# Reading the Interface of a Minibinder for a PemK/MazF Toxin

The target is a bacterial toxin of the PemK/MazF family, part of a type II toxin-antitoxin system. The site spans strands and loops, with a short helical segment, and presents both charged and nonpolar side chains.

Target sequence: MGNPKPVRSEVWLIDFGIAAKVRPALVVSEPYGDEDRALIGVIPHTTSIRGSQYEIQIDLPFLKRKGAFLLQGFVTVPPPYFVKKLGMLSESQMKLIENGLKDWLRL

The binder is a helical minibinder of 87 residues.

Starting sequence: NSYEKIAKENLKYYKTPEEKRLFRNFIAFLSEFEKMKKSGASKEELEAFFKKFLEGVKEEQITLVAEFIADEAPDDSARFLARVLAQ

The two are predicted to dock like this:
Amino acid sequence: MGNPKPVRSEVWLIDFGIAAKVRPALVVSEPYGDEDRALIGVIPHTTSIRGSQYEIQIDLPFLKRKGAFLLQGFVTVPPPYFVKKLGMLSESQMKLIENGLKDWLRL
Amino acid sequence: NSYEKIAKENLKYYKTPEEKRLFRNFIAFLSEFEKMKKSGASKEELEAFFKKFLEGVKEEQITLVAEFIADEAPDDSARFLARVLAQ
């Protein structure tokens, strides 16, 4: 009954608390250590596509609905918010997310 | 019935007969679940109803049920169902 231990590149169903939404989201942060806050950075998945440059569409076998990872939805959440692991992105798919984050945040 | 309309419109996303059957079964479950909520069913009764649905779901299909919850359930019901699923 311990807390889940999400790993970078995993997609999880997440309960976003006060937002009252349950959505798939991609883990993009590094593991935290003992001196860090227990917070995990995630990018939510949405099926409400607007055509934004910050909507990254990735075809995944475990997300049947067409959608996109919304970079602008980035948020940190604590481990108890993680409900169920759905799958993982490949290295090349993670690069698309990483490049989008670099563009959005001018890194 | 809005859930029958949802089933007709969204079934196209699921390719195999087994996936389609699970989706239809989930929509039928969700329709009854929402009726039970309106009729004042307790949280214990609602949880038991969902656990009964889950008895018919294979382990490898649980991630698909998670997607159904996120995509089809009203937000308050989705939170409740997701928490039961995580148990």

All structures and binding effects here are computed predictions, and none has been measured. Each variant carries mutations in the binder and is compared with the parent sequence, meaning the best design up to that point.

## 1. Y14D

If you try Y14D, what do you anticipate for binding?

Result: A predicted decline. The binder's Y14, in a loop, lies against target K64 and hydrogen-bonds to target R65. Aspartate complements their charge, yet the variant has no reliably modelled binding arrangement. The ring's reach and surface probably matter more here than added charge.

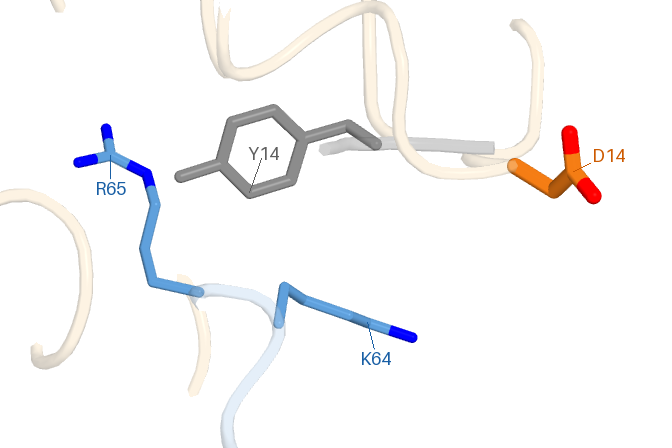
Y14D, overlaid on the parent's pose beside target K64 and R65, with the old side chain gray, the new one orange and target residues blue. Here and below, any dashes link polar atoms that lie close in one sampled model; the text counts only contacts that most of the models share.

## 2. T63A

Does T63A sacrifice predicted binding strength?

Result: No, predicted strength is preserved. The binder's T63, in helix 4, touches target L86, and so does alanine, which suggests that the hydroxyl contributes little. With no gain, the parent sequence keeps threonine.

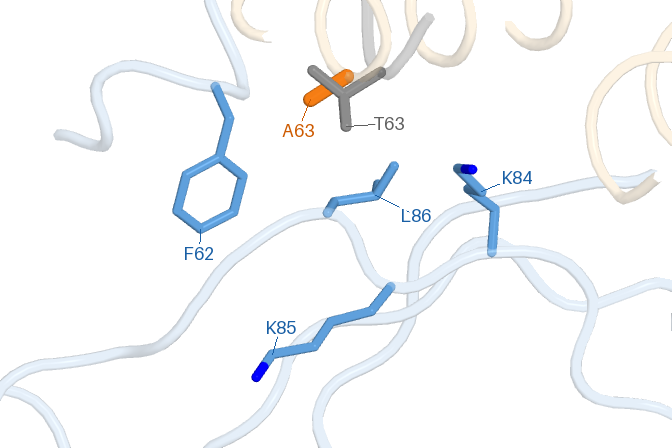
T63A beside target F62, K84, K85 and L86.

## 3. A78M

What binding outcome do you expect from A78M?

Result: Binding is predicted to be impaired. The binder's A78, in helix 5, rests against target V22. Methionine is also nonpolar but much longer, and the variant cannot be placed with confidence. There may be too little room for it.

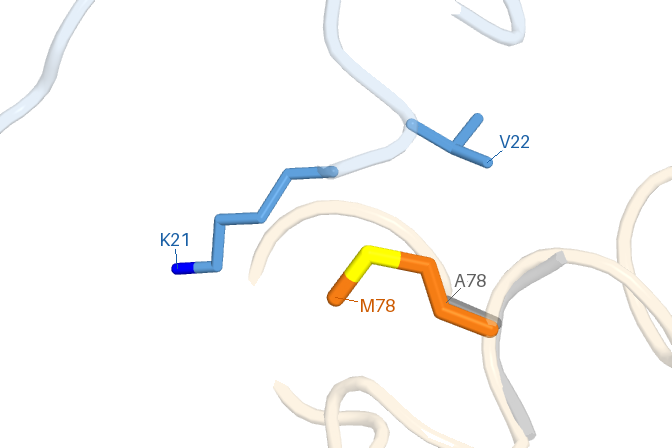
A78M beside target K21 and V22.

## 4. E19Q+F23L+E72Q

Is E19Q+F23L+E72Q predicted to bind more tightly or more loosely than the parent sequence?

Result: Far more loosely, by prediction. In the parent, binder E19 (helix 2) and E72 (helix 4) form salt bridges with target K64 and R65 respectively, while binder F23 (helix 2) only grazes that arginine. No dependable complex emerges for the variant. Losing both negative charges is a plausible cause, but neither loss is tested alone.

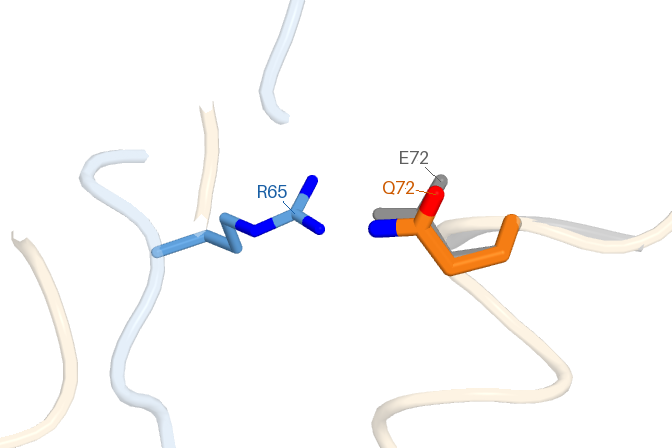
E72Q, overlaid on the parent's pose beside target R65.

## 5. F23L+D75Q+A86L

What impact does F23L+D75Q+A86L have on computed binding strength?

Result: Computed strength decreases sharply. F23L now accompanies two mutations in helix 5, where binder D75 brushes target K21 and binder A86 sits against target V83. One removes a charge and the other adds bulk. Without a trustworthy model of the complex, the blame cannot be divided.

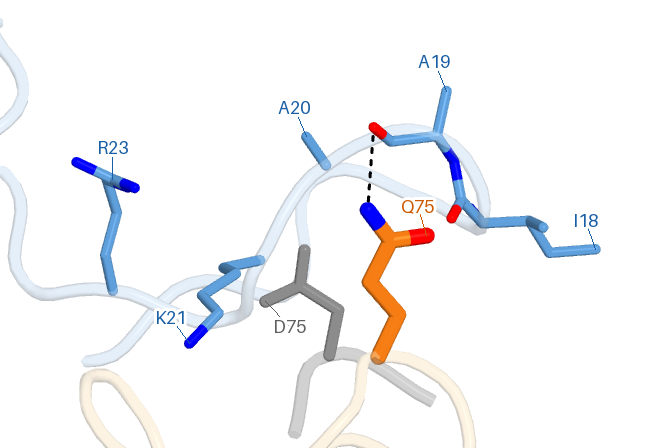
D75Q near target I18, A20, K21 and R23.

## 6. F23L

What do you anticipate from F23L alone?

Result: A predicted decline. Binder F23 hardly reaches target R65, so its contacts do not explain why the variant's placement becomes uncertain. The ring may support the binder's own fold. Both triple variants fare worse than this one, suggesting that their other mutations add to the damage.

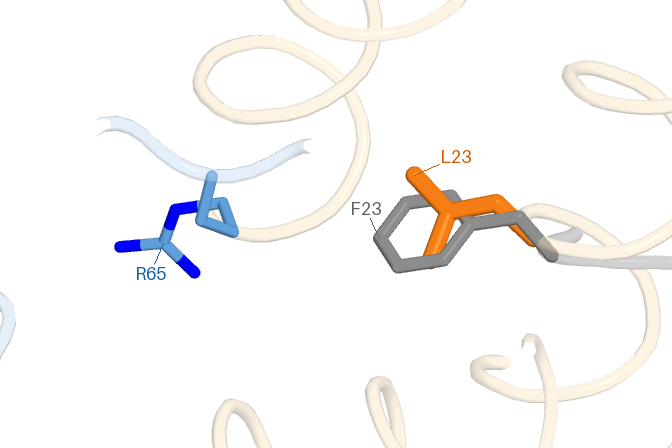
F23L near target R65.

## 7. I62E

Does I62E sacrifice predicted binding strength?

Result: No, predicted strength improves greatly. The binder's I62, in helix 4, offers target K84 only a nonpolar surface, whereas glutamate forms a salt bridge with it. Binder L85 also comes against that lysine, while binder A82 loses contact with target V22 and V83. The new charge pair probably drives the gain, and I62E joins the parent sequence.

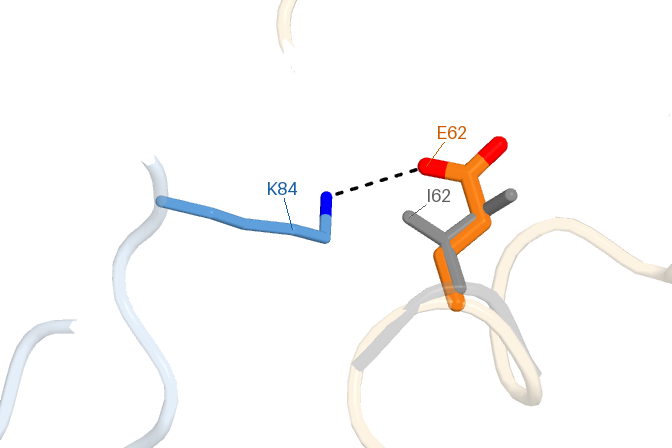
I62E beside target K84.

## 8. D75L

What outcome do you expect from D75L?

Result: Binding is predicted to be severely impaired. In the current parent, binder D75 lies against target K21. With leucine, no convincing bound arrangement appears. Although the aspartate makes no salt bridge, its charge probably suits the neighbouring lysine better than a hydrocarbon does.

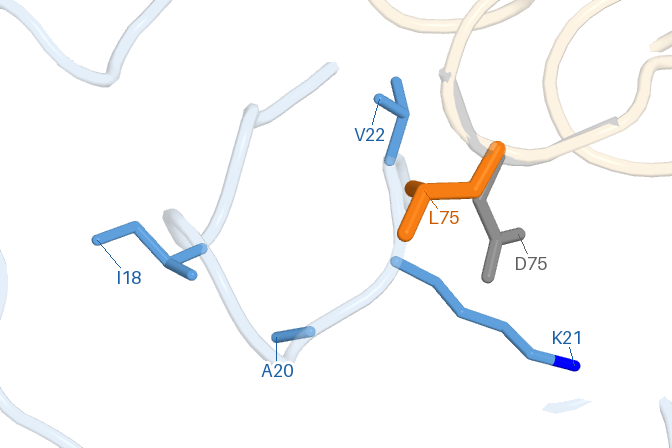
D75L near target I18, A20, K21 and V22.

## 9. A28P+Q61G+D71N

Should A28P+Q61G+D71N be expected to bind more tightly or more loosely?

Result: The prediction is tighter binding. Binder positions 28 (helix 2) and 61 (helix 4) have no consistent target contact before or after. In helix 4, D71N gives up a salt bridge with target R65 but still touches it, and binder E67 gains contact with the same arginine.

These contacts do not readily explain the gain, and proline and glycine usually destabilize helices. No single mutation can take the credit, and all three are carried forward.

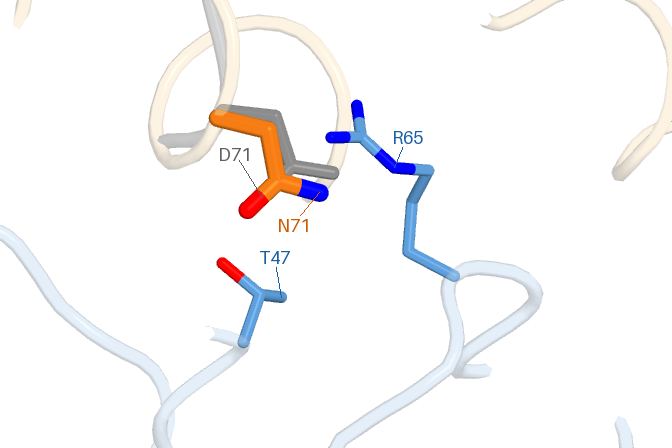
D71N near target T47 and R65.

## 10. T63A

If you try T63A in this newer parent sequence, what do you anticipate?

Result: Essentially no predicted change. This time alanine loosens the contact with target L86, only skimming it and target F62. Binder L64 and A70 gain contacts with target K64 and R23 respectively, while binder R79 and R83 lose packing against target G17 and D15. These shifts may cancel out, and threonine stays.

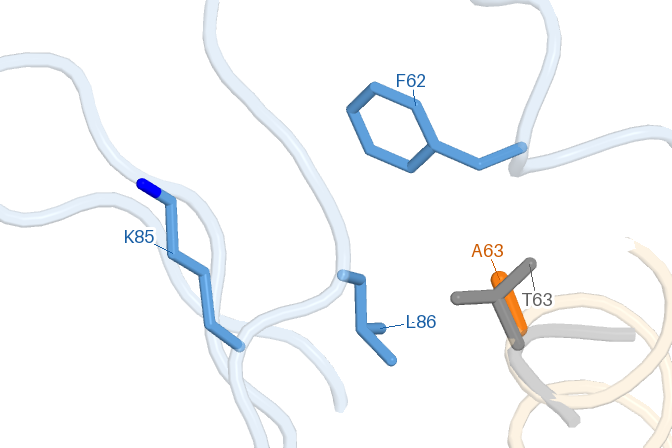
T63A beside target F62, K85 and L86.

## 11. Y13W

Does Y13W cost any predicted binding strength?

Result: No, predicted strength improves. The binder's Y13, in helix 1, lies against target R65, and tryptophan extends that contact to target K66. A broader aromatic face plausibly suits these long, positive side chains. The gain comes even though binder E67 and N71 lose packing against target R65, as does binder R79 against target G17. Y13W enters the parent sequence.

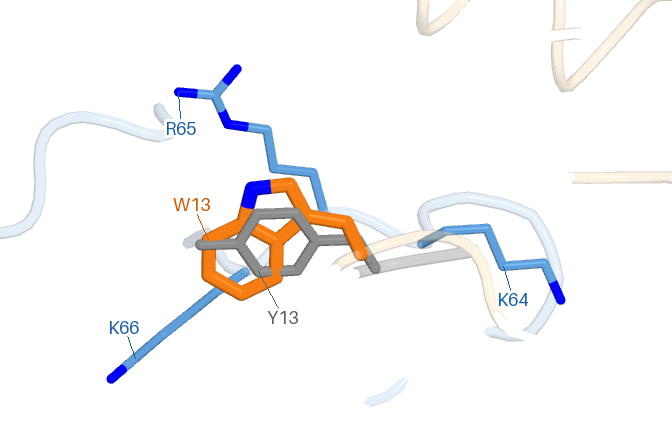
Y13W beside target K64, R65 and K66.

## 12. E19M+A66F+E67D

What outcome do you expect from E19M+A66F+E67D?

Result: Binding is predicted to be greatly impaired. E19M removes the charge that pairs with target K64. In helix 4, A66F puts a large ring where alanine just reaches target L13 and L86. E67D shortens a side chain that lies along target L63 and K64 and hydrogen-bonds to the backbone of target K64 and R65. Any of these could hurt, and the complex is too uncertain to show which does.

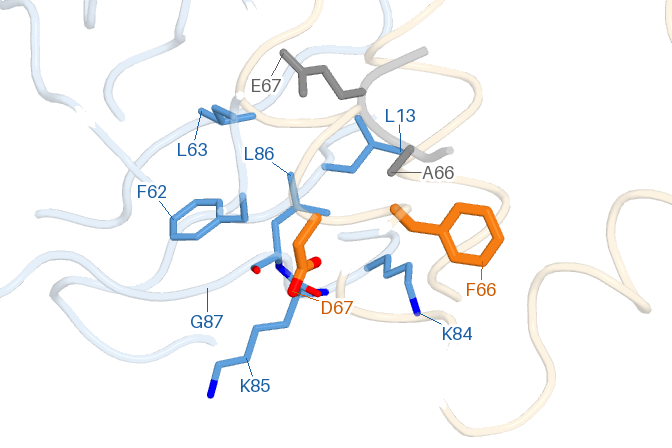
E67D and A66F, overlaid on the parent's pose near target L13, F62, L63 and L86.

## 13. A70V+A78V+L85F

Is A70V+A78V+L85F modelled as a tighter or a looser binder?

Result: It is modelled as much looser. Binder A70, in helix 4, touches target R23 and makes a backbone hydrogen bond to it, whereas valine meets target L13, P24 and L86. In helix 5, binder V78 and F85 keep their respective target partners, V22 and K84.

The whole binder shifts. Its W13 trades target K66 for K64 and its E62 gains packing against target K84, but its E19 and E67 lose packing against target K64 and L63. The combined bulk may push the binder out of a better fit.

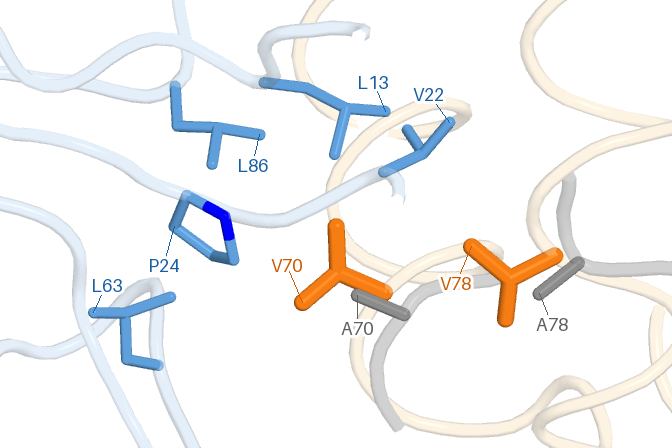
A70V and A78V near target L13, V22, P24 and L86, with the parent overlaid on the variant's pose.

## 14. W13Y+E67T+N71D

How does W13Y+E67T+N71D affect computed binding strength?

Result: Computed strength falls steeply. Two mutations restore starting residues: W13Y loses target K66, and N71D exchanges the parent's hydrogen bond to target R23 for contact with target R65. E67T touches target L86 but abandons target L63 and K64, along with both backbone hydrogen bonds. Threonine is probably too short to reach that loop, though its effect cannot be separated from the reversions.

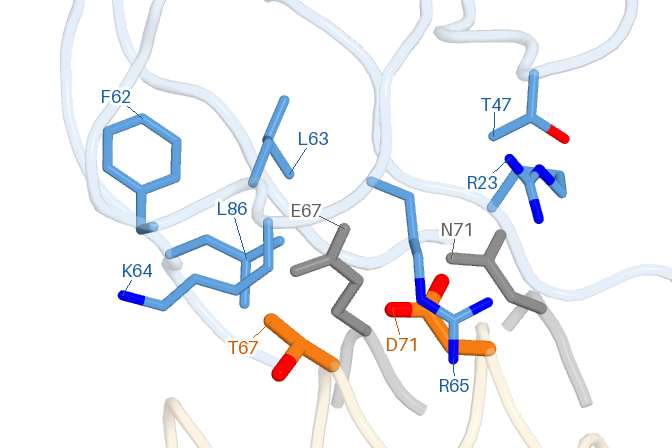
E67T and N71D near target R23, L63, K64, R65 and L86.

## 15. E19D

If you try E19D, what do you anticipate?

Result: Essentially no predicted change. Aspartate keeps the salt bridge to target K64 while losing glutamate's packing against it. Charge therefore seems to count for more than length here. The parent sequence retains glutamate.

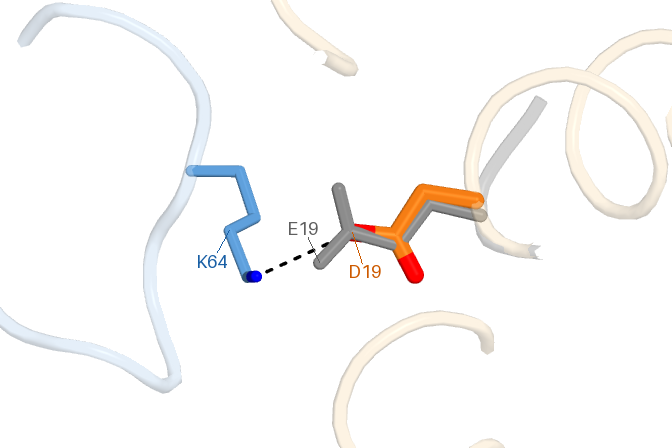
E19D beside target K64.

## 16. D75T

Does D75T sacrifice predicted binding strength?

Result: Yes, predicted strength is lost. Threonine makes only glancing contact with target A20 and K21, where aspartate rests against the lysine. Binder N71 also loses its hydrogen bond to target R23. As with D75L, removing a negative charge beside a positive one is a plausible cause.

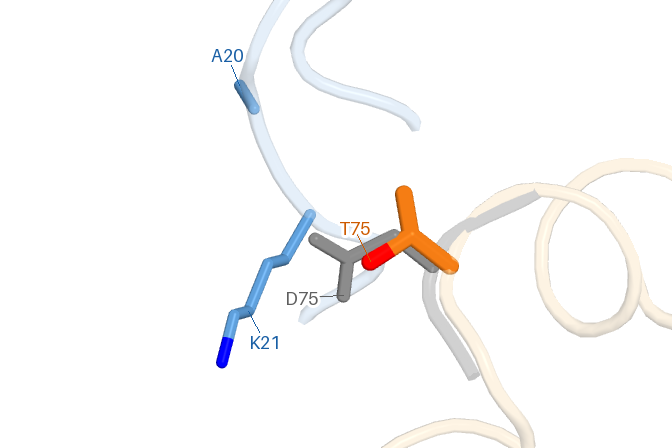
D75T beside target A20 and K21.

## 17. W13K

What outcome do you expect from W13K?

Result: Binding is predicted to be badly impaired. Tryptophan's contacts with target R65 and K66 disappear, and lysine scarcely reaches target K64. The mutation removes the aromatic surface and brings positive charge toward an already positive loop, and both changes probably contribute.

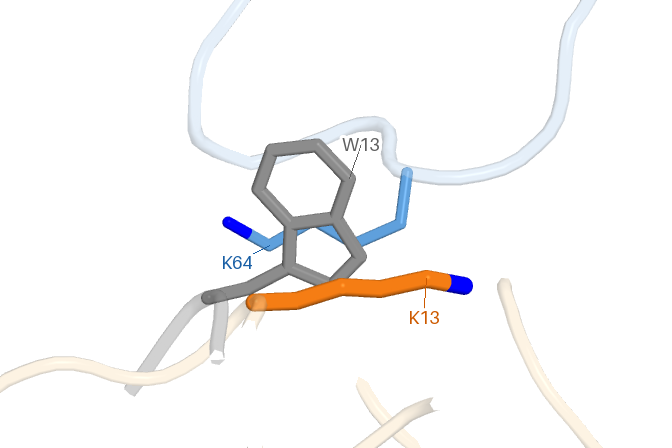
W13K near target K64, with the parent overlaid on the variant's pose.

## 18. N10D

What impact does N10D have on computed binding strength?

Result: Computed strength is about the same. Binder N10, in helix 1, only brushes target R65, whereas aspartate forms a salt bridge with it. That arginine already pairs with binder E72, so another acid may add little. The mutation is not kept.

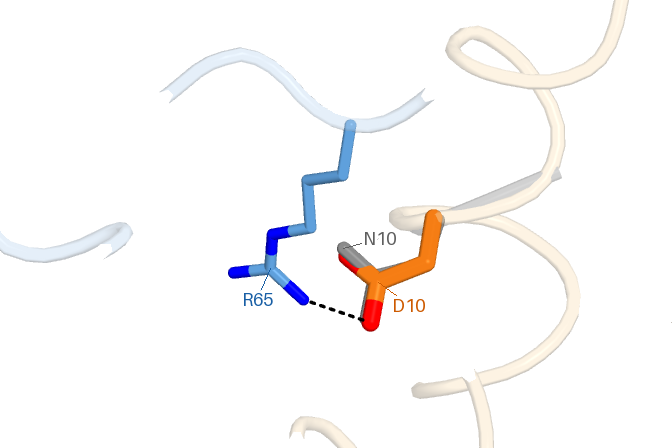
N10D beside target R65.

## What this target wants from a binder

The best design is variant 11, which carries Y13W+A28P+Q61G+I62E+D71N relative to the start. It is predicted to bind far better than the starting sequence, and its interface is modelled with confidence.

Final sequence: NSYEKIAKENLKWYKTPEEKRLFRNFIPFLSEFEKMKKSGASKEELEAFFKKFLEGVKEEGETLVAEFIANEAPDDSARFLARVLAQ

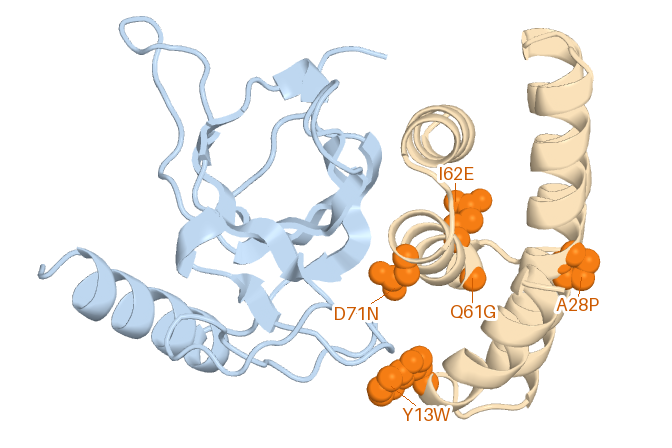
The final complex, with the target pale blue, the binder pale orange and side chains that differ from the start as orange spheres.

The predictions favor acidic side chains facing the target's positive ones. The clearest case is binder E62 with target K84. Binder D75 suits target K21, and either acid at binder position 19 serves target K64. Binder E72 pairs with target R65, though it is never tested alone. More acid is not automatically better, since N10D brings no gain and D71N belongs to an improved variant.

Along the target's K64 to K66 loop, the predictions favor aromatic rings, with tryptophan at binder position 13 and tyrosine at 14. Binder E67 holds that loop's backbone, while binder R79 and R83 form salt bridges with target D15. These last roles rest on modelled contacts rather than isolated mutations.

Small side chains appear to suit binder position 78 and, less certainly, 66, 70 and 86, while position 63 accepts threonine or alanine. The predictions argue against crowding the small positions, removing the acid at binder position 75, putting lysine at 13, or swapping binder F23 for leucine, however little it touches the target.